# Mutating a nanobody against a phage ABA sandwich domain-containing protein

The target is a phage ABA sandwich domain-containing protein, or possibly one domain of it: MNDRELLELAAKAAGLDLRWNEFWKGMYRLSADKVKGEHWDANSLWNPLADDGDALRLAVKLNLIVGAYGSYASVGETYDKQKLAPDVAEFICWHHETRGDQCAALRRAITRAAAEIGKNMGAA

The starting nanobody, numbered sequentially along its chain: EVQLVESGGGLVQAGGSLGLSCSASGLTSILALMGWYRQAPGKQREFVARISYKGITYYADTVKGRFTISRDNAKNTVYLQMNSLKPEDTAVYYCSSSDENFRTYWGQGTLVTVSS

Structure prediction before any mutation:
């Protein structure tokens, strides 16, 4: 799944009214006044793969459990397997996938988890 | 009226590095987005990289890991550091920017030639 697909599905999971802008390659709010027609908001750029704040807010919005360890980061509905959560989903990003950037690895794990949620919202 | 002026283009051997810059003048508002496009002879203009006012970056797949975009908001200047250059990176590189309402401006372009 490429970055655009991840971001589109993650935005869907979070219930964000965002669209992909092909010129600047990103998720932006397309509105401002629906009566006046389409207006992009350039200050609305949303990218949890690249922005720590967007990633953190996404994880909070979706109630994700986040962990950052050694050579990888992981995100899921629950991190603590001792609570005996039988349907725990876990998404992993290894630091080498992000060239050793631990923040980028965690952001990617969060976005992958959100994208899977968004992907499954249309299955029912 | 907004003017964008690129500099730093030139001839470089494959495997080499080159830095581009683009300075904006005539601004009445902030440039929310700044970035680079390129156009090789006989090809369509293609996206290279962009950076938001907050510093959020995005790269074309063909340049990821080799190119780095940055900006200096105090100088209204965007930079493109190009490393590990390949002959297929040969193009005219255009600076582009947009204000908060997606009003878009273009520079005149700077030629980058990467020889084998």
């Amino acid at each position: 799944m490429n970055d655009r697909e991840l971001l589109e599905l993650a935005a869907k999971a979070a219930g964000l009214d965002l669209r992909w802008n092909e010129f600047w390659k990103g998720m932006y709010r397309l509105s401002a006044d629906k009566v006046k027609g389409e207006h992009w908001d350039a200050n609305s750029l949303w990218n949890p793969l690249a922005d720590d704040g967007d990633a953190l807010r996404l994880a909070v919005k979706l109630n994700l459990i986040v962990g950052a360890y050694g050579s990888y980061a992981s995100v899921g509905e629950t991190y603590d397997k001792q609570k005996l959560a039988p349907d725990v989903a876990e998404f992993i990003c290894w630091h080498h996938e992000t060239r050793g950037d631990q923040c980028a690895a965690l952001r990617r794990a969060i976005t992958r988890a959100a994208a899977e949620i968004g992907k499954n919202m249309g299955a029912a | 009226e907004v003017q964008l002026v690129e500099s730093g283009g030139g001839l470089v051997q494959a495997g080499g590095s080159l830095g581009l810059s683009c300075s904006a003048s005539g601004l009445t508002s902030i440039l929310a987005l700044m970035g680079w496009y390129r156009q090789a002879p006989g090809k369509q203009r293609e996206f290279v990289a962009r950076i938001s006012y907050k510093g959020i970056t995005y790269y074309a797949d063909t340049v990821k890991g080799r190119f780095t975009i940055s900006r200096d908001n105090a100088k209204n200047t965007v930079y493109l550091q190009m490393n590990s250059l390949k002959p297929e990176d040969t193009a005219v590189y255009y600076c582009s920017s947009s204000d908060e309402n997606f009003r878009t401006y273009w520079g005149q372009g700077t030629l980058v030639t990467v020889s084998s």

All structures and binding effects here are computed predictions, not lab measurements.

## Round 1: I56->R

The starting design is our first reference. In its CDR2, I56 rests against the target's L45, A50 and D51. The I56->R mutation is classed as affinity-reducing by the prediction, so the reference stays.

The variant has no reliable bound pose. Arginine might seem a natural partner for D51, but the neighboring leucine and alanine probably suit a compact, nonpolar side chain better.

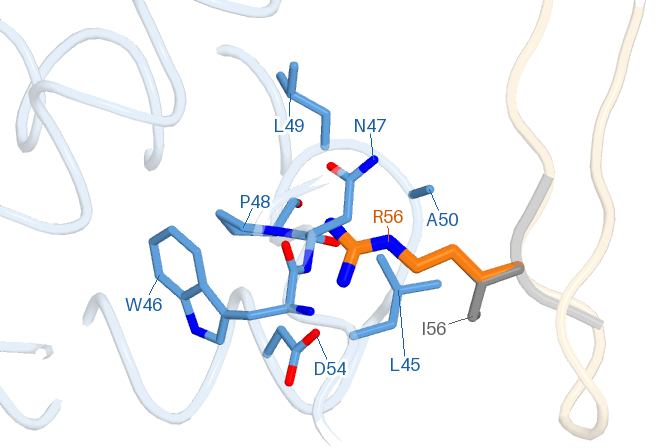
I56->R overlaid on the reference pose near target L45, N47 and A50, with the old side chain gray, the new one orange and target residues blue. Throughout, dashed lines are the polar contacts of just the one model drawn; some don't hold up in repeat predictions, and the text doesn't count them.

## Round 2: K54->P and Y58->L

Also in CDR2, K54 sits near a like charge, the target's R57, while Y58 lies against target W20 and K25. With K54->P and Y58->L, predicted affinity seems about the same as the reference's, and neither is kept.

P54 makes no lasting contact, and L58 holds K25 but loses W20. Elsewhere, the binder's F102 lets go of target D41. Relief of charge repulsion may offset the lost packing, though the pair can't be separated.

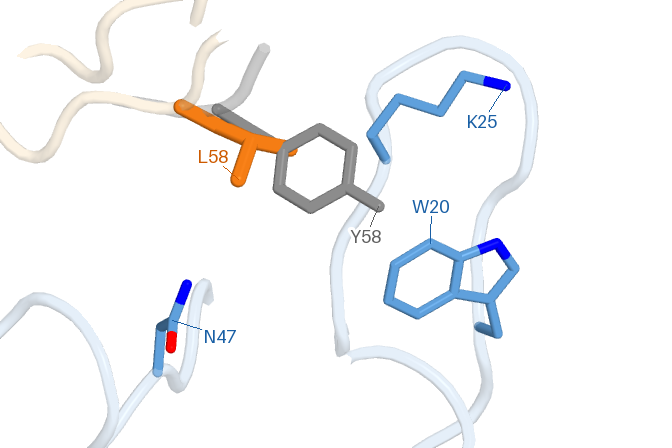
Y58->L beside target W20, K25 and N47.

## Round 3: F102->Y

F102, in CDR3, nestles among the target's N21, W24, Y28, W40, D41 and A42. The F102->Y mutation is expected to leave the binder less able to bind, and it is dropped.

No convincing complex emerges. Tyrosine adds only a hydroxyl, but this largely aromatic pocket may offer it neither room nor a hydrogen-bond partner.

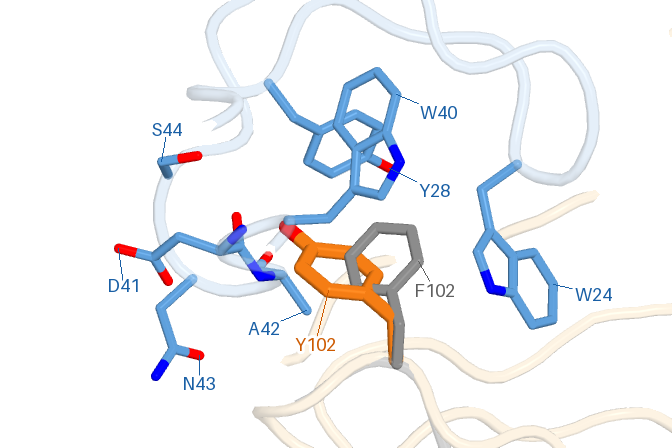
F102->Y overlaid on the reference pose among target W24, Y28, W40 and A42.

## Round 4: D99->Y and F102->L

CDR3's D99 only grazes target A42, while F102 fills the pocket lined by target W24, Y28 and W40. Under D99->Y and F102->L, the interaction is predicted to be disfavored. The reference is unchanged.

The variant's placement is uncertain. Branched leucine could fit the pocket poorly, or a bulky tyrosine at 99 could disturb the loop.

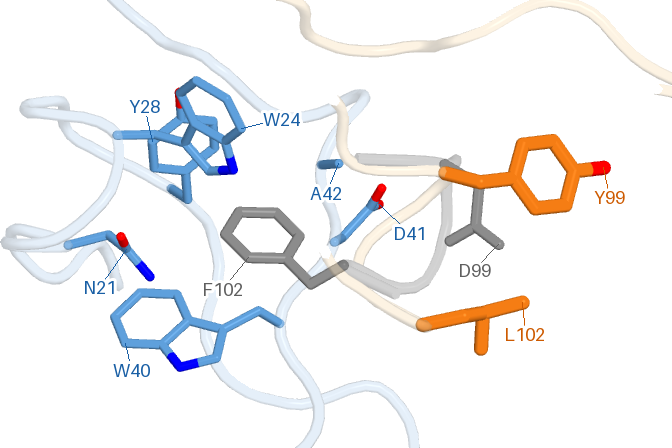
F102->L and D99->Y overlaid on the reference pose near target W24, Y28, W40 and A42.

## Round 5: A32->L and I56->Y

A32 in CDR1 touches the target's helical A42, and I56 covers target L45, A50 and D51. We try A32->L with I56->Y, and modelled binding drops. Both are discarded.

There is no dependable pose to inspect. Each mutation enlarges a side chain that already meets the target, so crowding at either site is plausible.

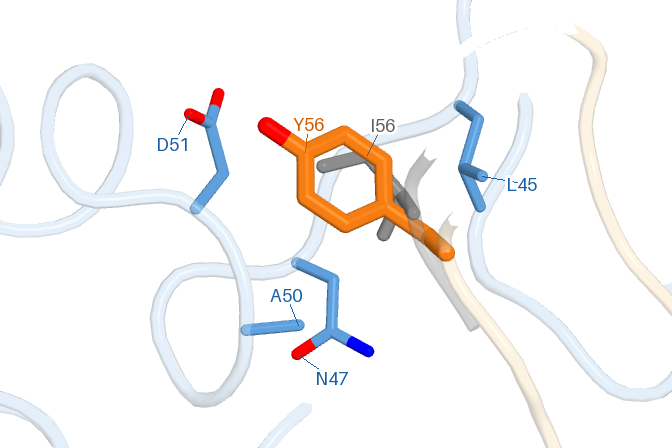
I56->Y near target L45, N47, A50 and D51.

## Round 6: S98->H and T104->I

In CDR3, S98 both touches and hydrogen-bonds to target W24, and T104 leans on the adjacent F23. Together, S98->H and T104->I are classed as affinity-reducing in the model, and are not kept.

The binder finds no clear position on the target. Isoleucine looks reasonable beside phenylalanine, whereas histidine may be too large so close to W24, but neither is tested alone.

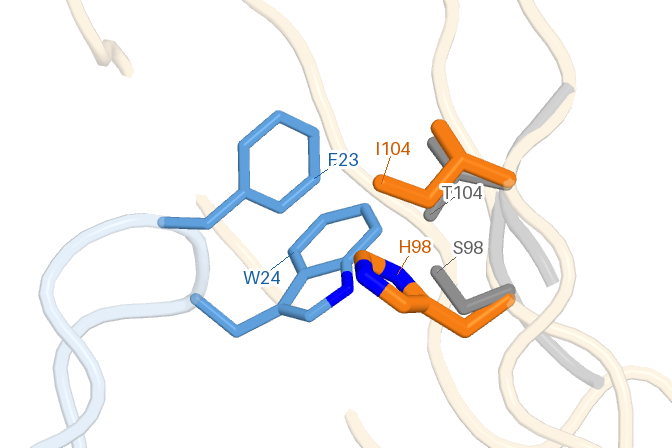
S98->H and T104->I overlaid on the reference pose beside target F23 and W24.

## Round 7: M34->G and S98->V

CDR1's M34 brushes target W24, the ring that S98 hydrogen-bonds to. With M34->G and S98->V, computed affinity appears lower than the reference's, so we move on without them.

No trustworthy pose comes back. Position 34 usually points into a nanobody's core, where glycine could leave a destabilizing cavity. Valine's branch might also crowd W24.

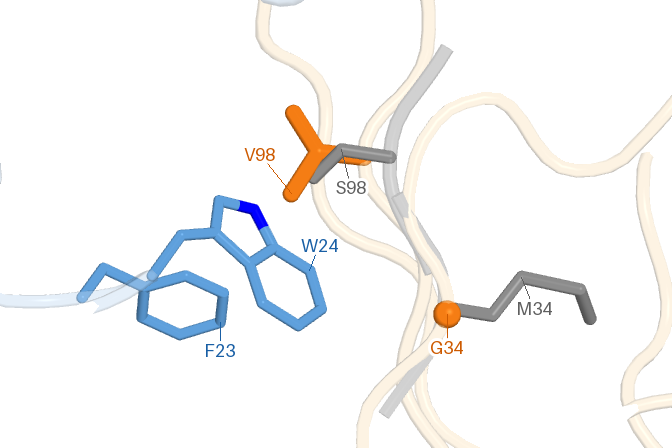
S98->V and M34->G overlaid on the reference pose beside target F23 and W24.

## Round 8: L33->F

L33 in CDR1 sits against the target's W24 and Y28. The L33->F variant is predicted to be less able to bind, and leucine stays.

The modelled complex is unreliable. Adding a ring to an aromatic cluster can work well, but here the space is probably better matched to leucine.

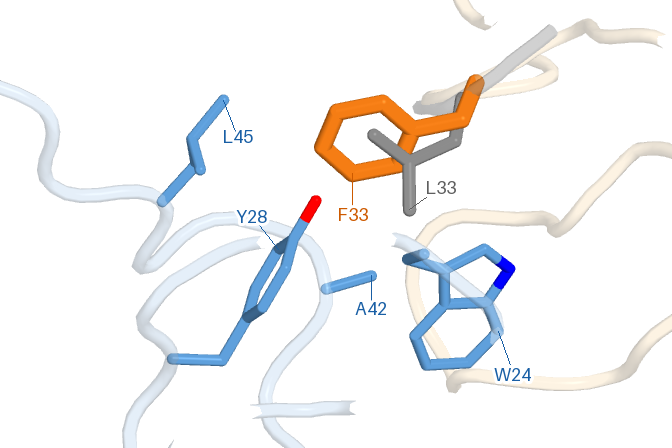
L33->F near target W24, Y28, A42 and L45.

## Round 9: L33->V and S98->F

The binder's L33 and S98 both contact target W24, with L33 also reaching Y28. Under L33->V and S98->F, the interaction is expected to be disfavored, and the reference stands.

This variant also lacks a credible pose. Valine may fall short of the rings that leucine reaches, while phenylalanine is another larger replacement that may not fit at 98.

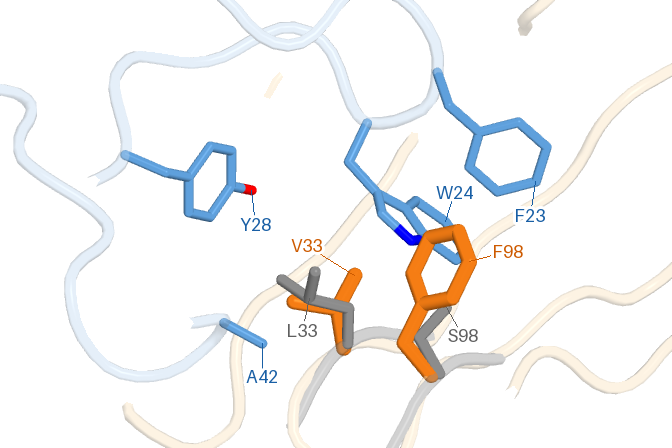
L33->V and S98->F overlaid on the reference pose near target F23, W24, Y28 and A42.

## Round 10: I30->L

I30 in CDR1 has only a glancing contact with target N43. Trying I30->L lowers binding, according to the model, so isoleucine remains.

The pose becomes uncertain, which so light a contact doesn't explain. The change in branching might alter the shape of CDR1.

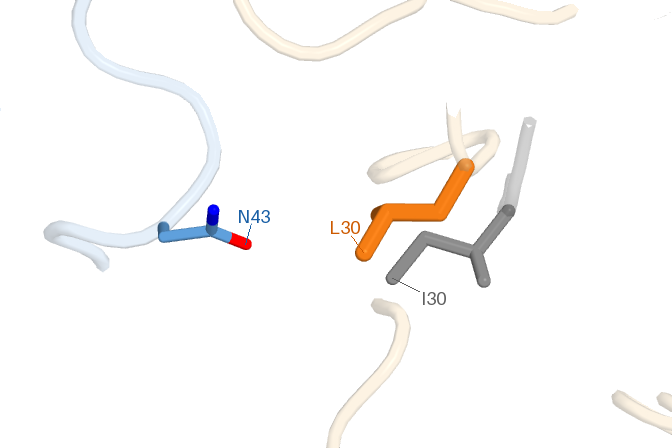
I30->L near target N43.

## Round 11: G35->I

G35, at the end of CDR1, lies just within reach of target W24. The prediction classes G35->I as affinity-reducing, and it is set aside.

No well-defined complex results. With no side chain, glycine probably leaves room for the target's tryptophan that isoleucine would take away.

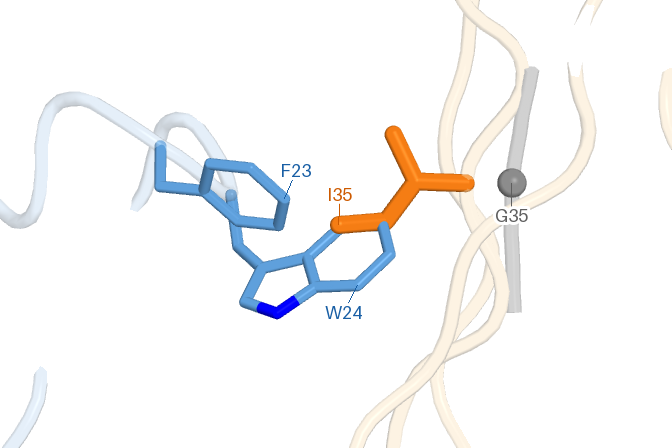
G35->I overlaid on the reference pose beside target F23 and W24.

## Round 12: S98->A and T104->D

S98 supplies a hydrogen bond to target W24, and T104 contacts target F23. With S98->A and T104->D, predicted affinity appears higher than the reference's. This variant becomes the new reference.

A98 still sits against W24, and the hydrogen bond to that residue now comes from D104. Aspartate is a good acceptor for tryptophan's ring NH, and alanine is small and nonpolar, so the two may divide the job well. Neither can be credited alone.

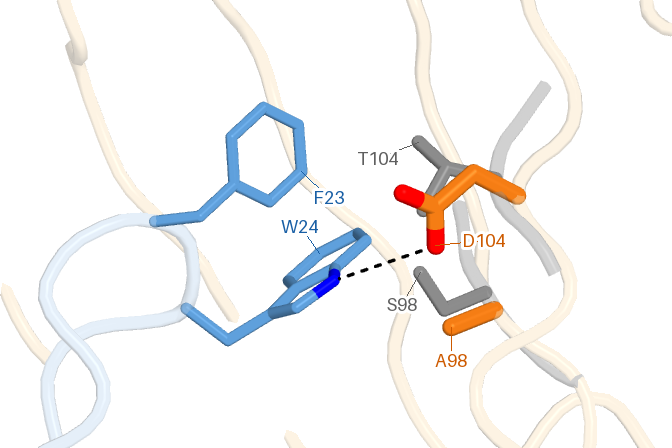
T104->D and S98->A beside target F23 and W24.

## Round 13: Y58->Q and F102->M

The binder's Y58 lies along target W20 and K25, and F102 occupies the pocket around target W24, Y28 and W40. Y58->Q with F102->M is expected to leave the binder better able to bind, and both join the reference.

Q58 only skims the target's K25 and N47. M102 keeps contact with W24, Y28, W40 and A42. Methionine is flexible and unbranched, and its sulfur pairs well with aromatic rings, so it may adapt to the pocket in a way tyrosine and leucine cannot. This round doesn't isolate its effect.

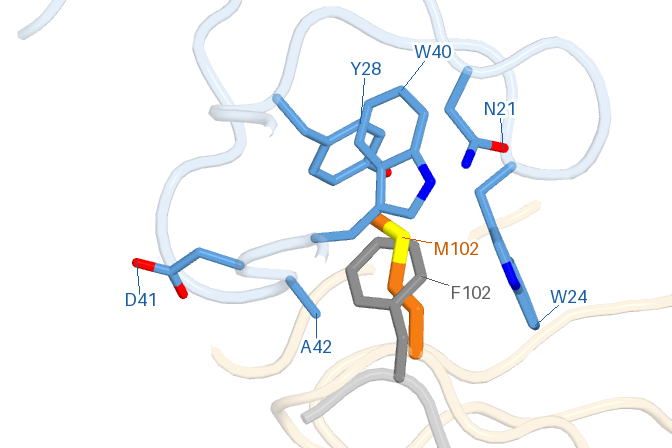
F102->M among target N21, W24, Y28, W40, D41 and A42.

## Round 14: L31->I

L31 in CDR1 has no consistent contact with the target. Under L31->I, the interaction is predicted to be favored, and the mutation is carried forward.

I31 makes no consistent contact either, so contacts don't account for the gain. An indirect effect on the loop bearing the binder's A32 and L33 is possible.

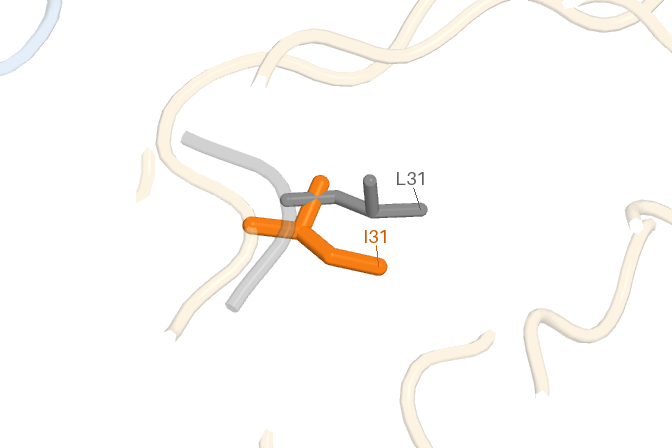
L31->I, with no target residue close enough to be drawn.

## Round 15: Q58->Y

In the current reference, CDR2's Q58 rests on target K25. We try Q58->Y, restoring the original residue, and modelled binding rises. This is the new reference.

Y58 again reaches both W20 and K25, and its broad ring probably covers the tryptophan and the lysine's hydrocarbon stem better than glutamine does. That suggests round 13's gain came from M102, in spite of Q58.

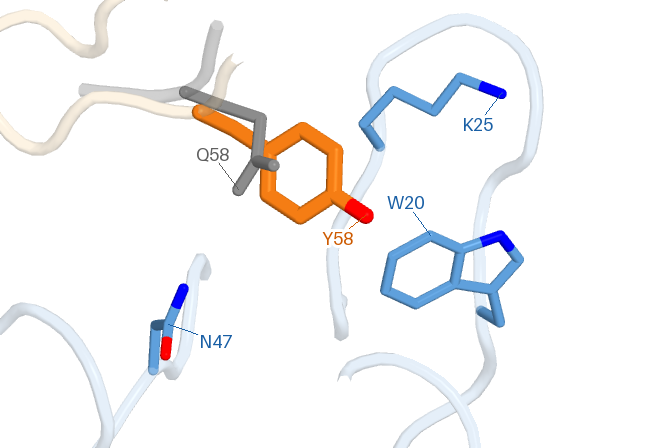
Q58->Y beside target W20, K25 and N47.

## Round 16: N101->G and D104->L

In CDR3, N101 lightly touches target W40, while D104 contacts target F23 and W24 and hydrogen-bonds to the latter. N101->G with D104->L is classed as affinity-neutral in the prediction, so the reference holds.

G101 still grazes W40. L104 loses the hydrogen bond but stays against both rings, and the binder's S96 picks up a contact with F23. Nonpolar packing may make up for the missing bond.

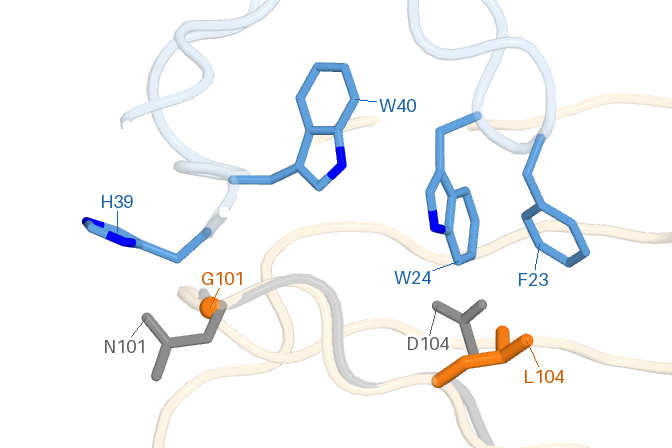
D104->L and N101->G near target F23, W24, H39 and W40.

## Round 17: L33->F and I56->M

The binder's L33 now touches target W24, Y28 and A42, and I56 still covers target L45, A50 and D51. With L33->F and I56->M, computed affinity appears far lower than the reference's. Neither is kept.

No reliable pose is found. L33->F was already unfavorable alone in round 8, so crowding there is a likely contributor. The share due to M56 is unknown.

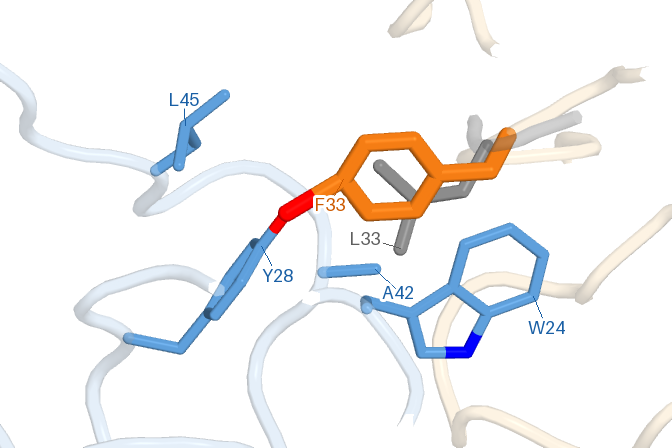
L33->F near target W24, Y28, A42 and L45.

## Round 18: R50->H and S97->T

R50 in CDR2 hydrogen-bonds to the backbone of target W24 and K25 and lies against W24 and L45. CDR3's S97 just brushes W24. R50->H with S97->T is predicted to leave the binder far less able to bind, and both are dropped.

The variant has no convincing bound position. Histidine is probably too short to reproduce arginine's backbone bonds, though T97 could also contribute.

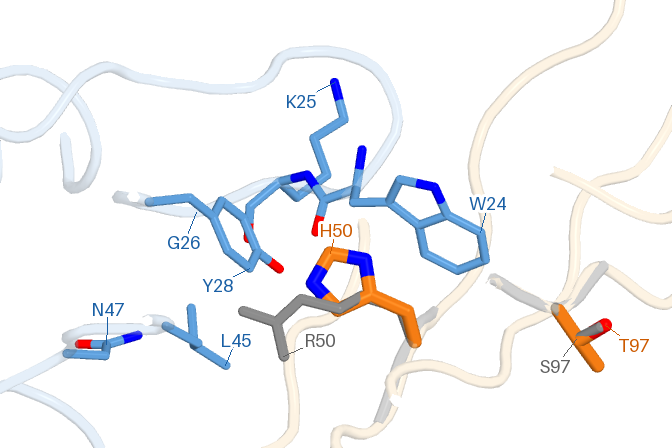
R50->H and S97->T overlaid on the reference pose near target W24, K25, Y28 and L45.

## The resulting design

The best design overall is the reference from round 15, carrying L31->I, S98->A, F102->M and T104->D: EVQLVESGGGLVQAGGSLGLSCSASGLTSIIALMGWYRQAPGKQREFVARISYKGITYYADTVKGRFTISRDNAKNTVYLQMNSLKPEDTAVYYCSSADENMRDYWGQGTLVTVSS

It is predicted to bind far better than the starting design, with moderate confidence in the modelled interface.

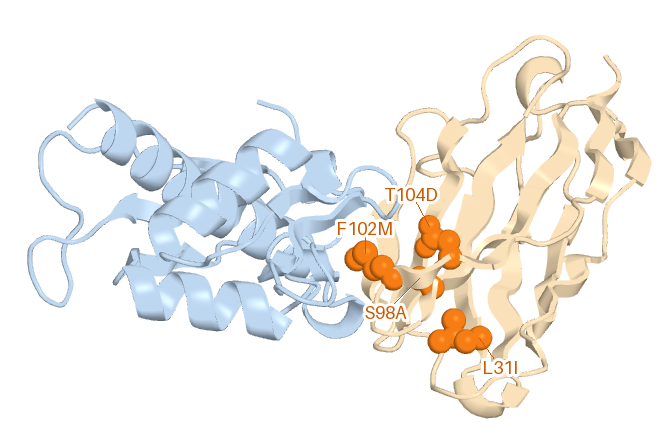
The whole final complex, with the target pale blue, the binder pale orange and side chains that differ from the start as orange spheres.

## What this target wants

The predictions favor a binder that closely surrounds the target's F23 and W24. Around W24, that means leucine at binder position 33, glycine at 35, a small residue such as alanine at 98, and arginine at 50 to bond with the target backbone. Aspartate at 104 adds a hydrogen bond, although a variant with leucine there fares about as well. The binder's framework residues Y37 and W106 flank F23.

The target pocket of W24, Y28 and W40 appears to favor a flexible, nonpolar methionine at binder position 102. In CDR2, the models prefer isoleucine at 56 against target L45 and A50, and tyrosine over glutamine at 58 against target W20 and K25. Isoleucine is favored at both 30 and 31, for reasons the contacts leave open.

Other modelled contacts include binder F47 on target K25, a backbone hydrogen bond from binder E100 to target A42, and salt bridges from binder K54 and K64 to target D51 and D3, respectively. None is tested on its own.

Above all, the predictions argue against extra bulk near W24, at binder positions 33, 35 and probably 98. They also disfavor arginine at 56, tyrosine at 102 and, on the evidence of one paired mutation, shortening R50.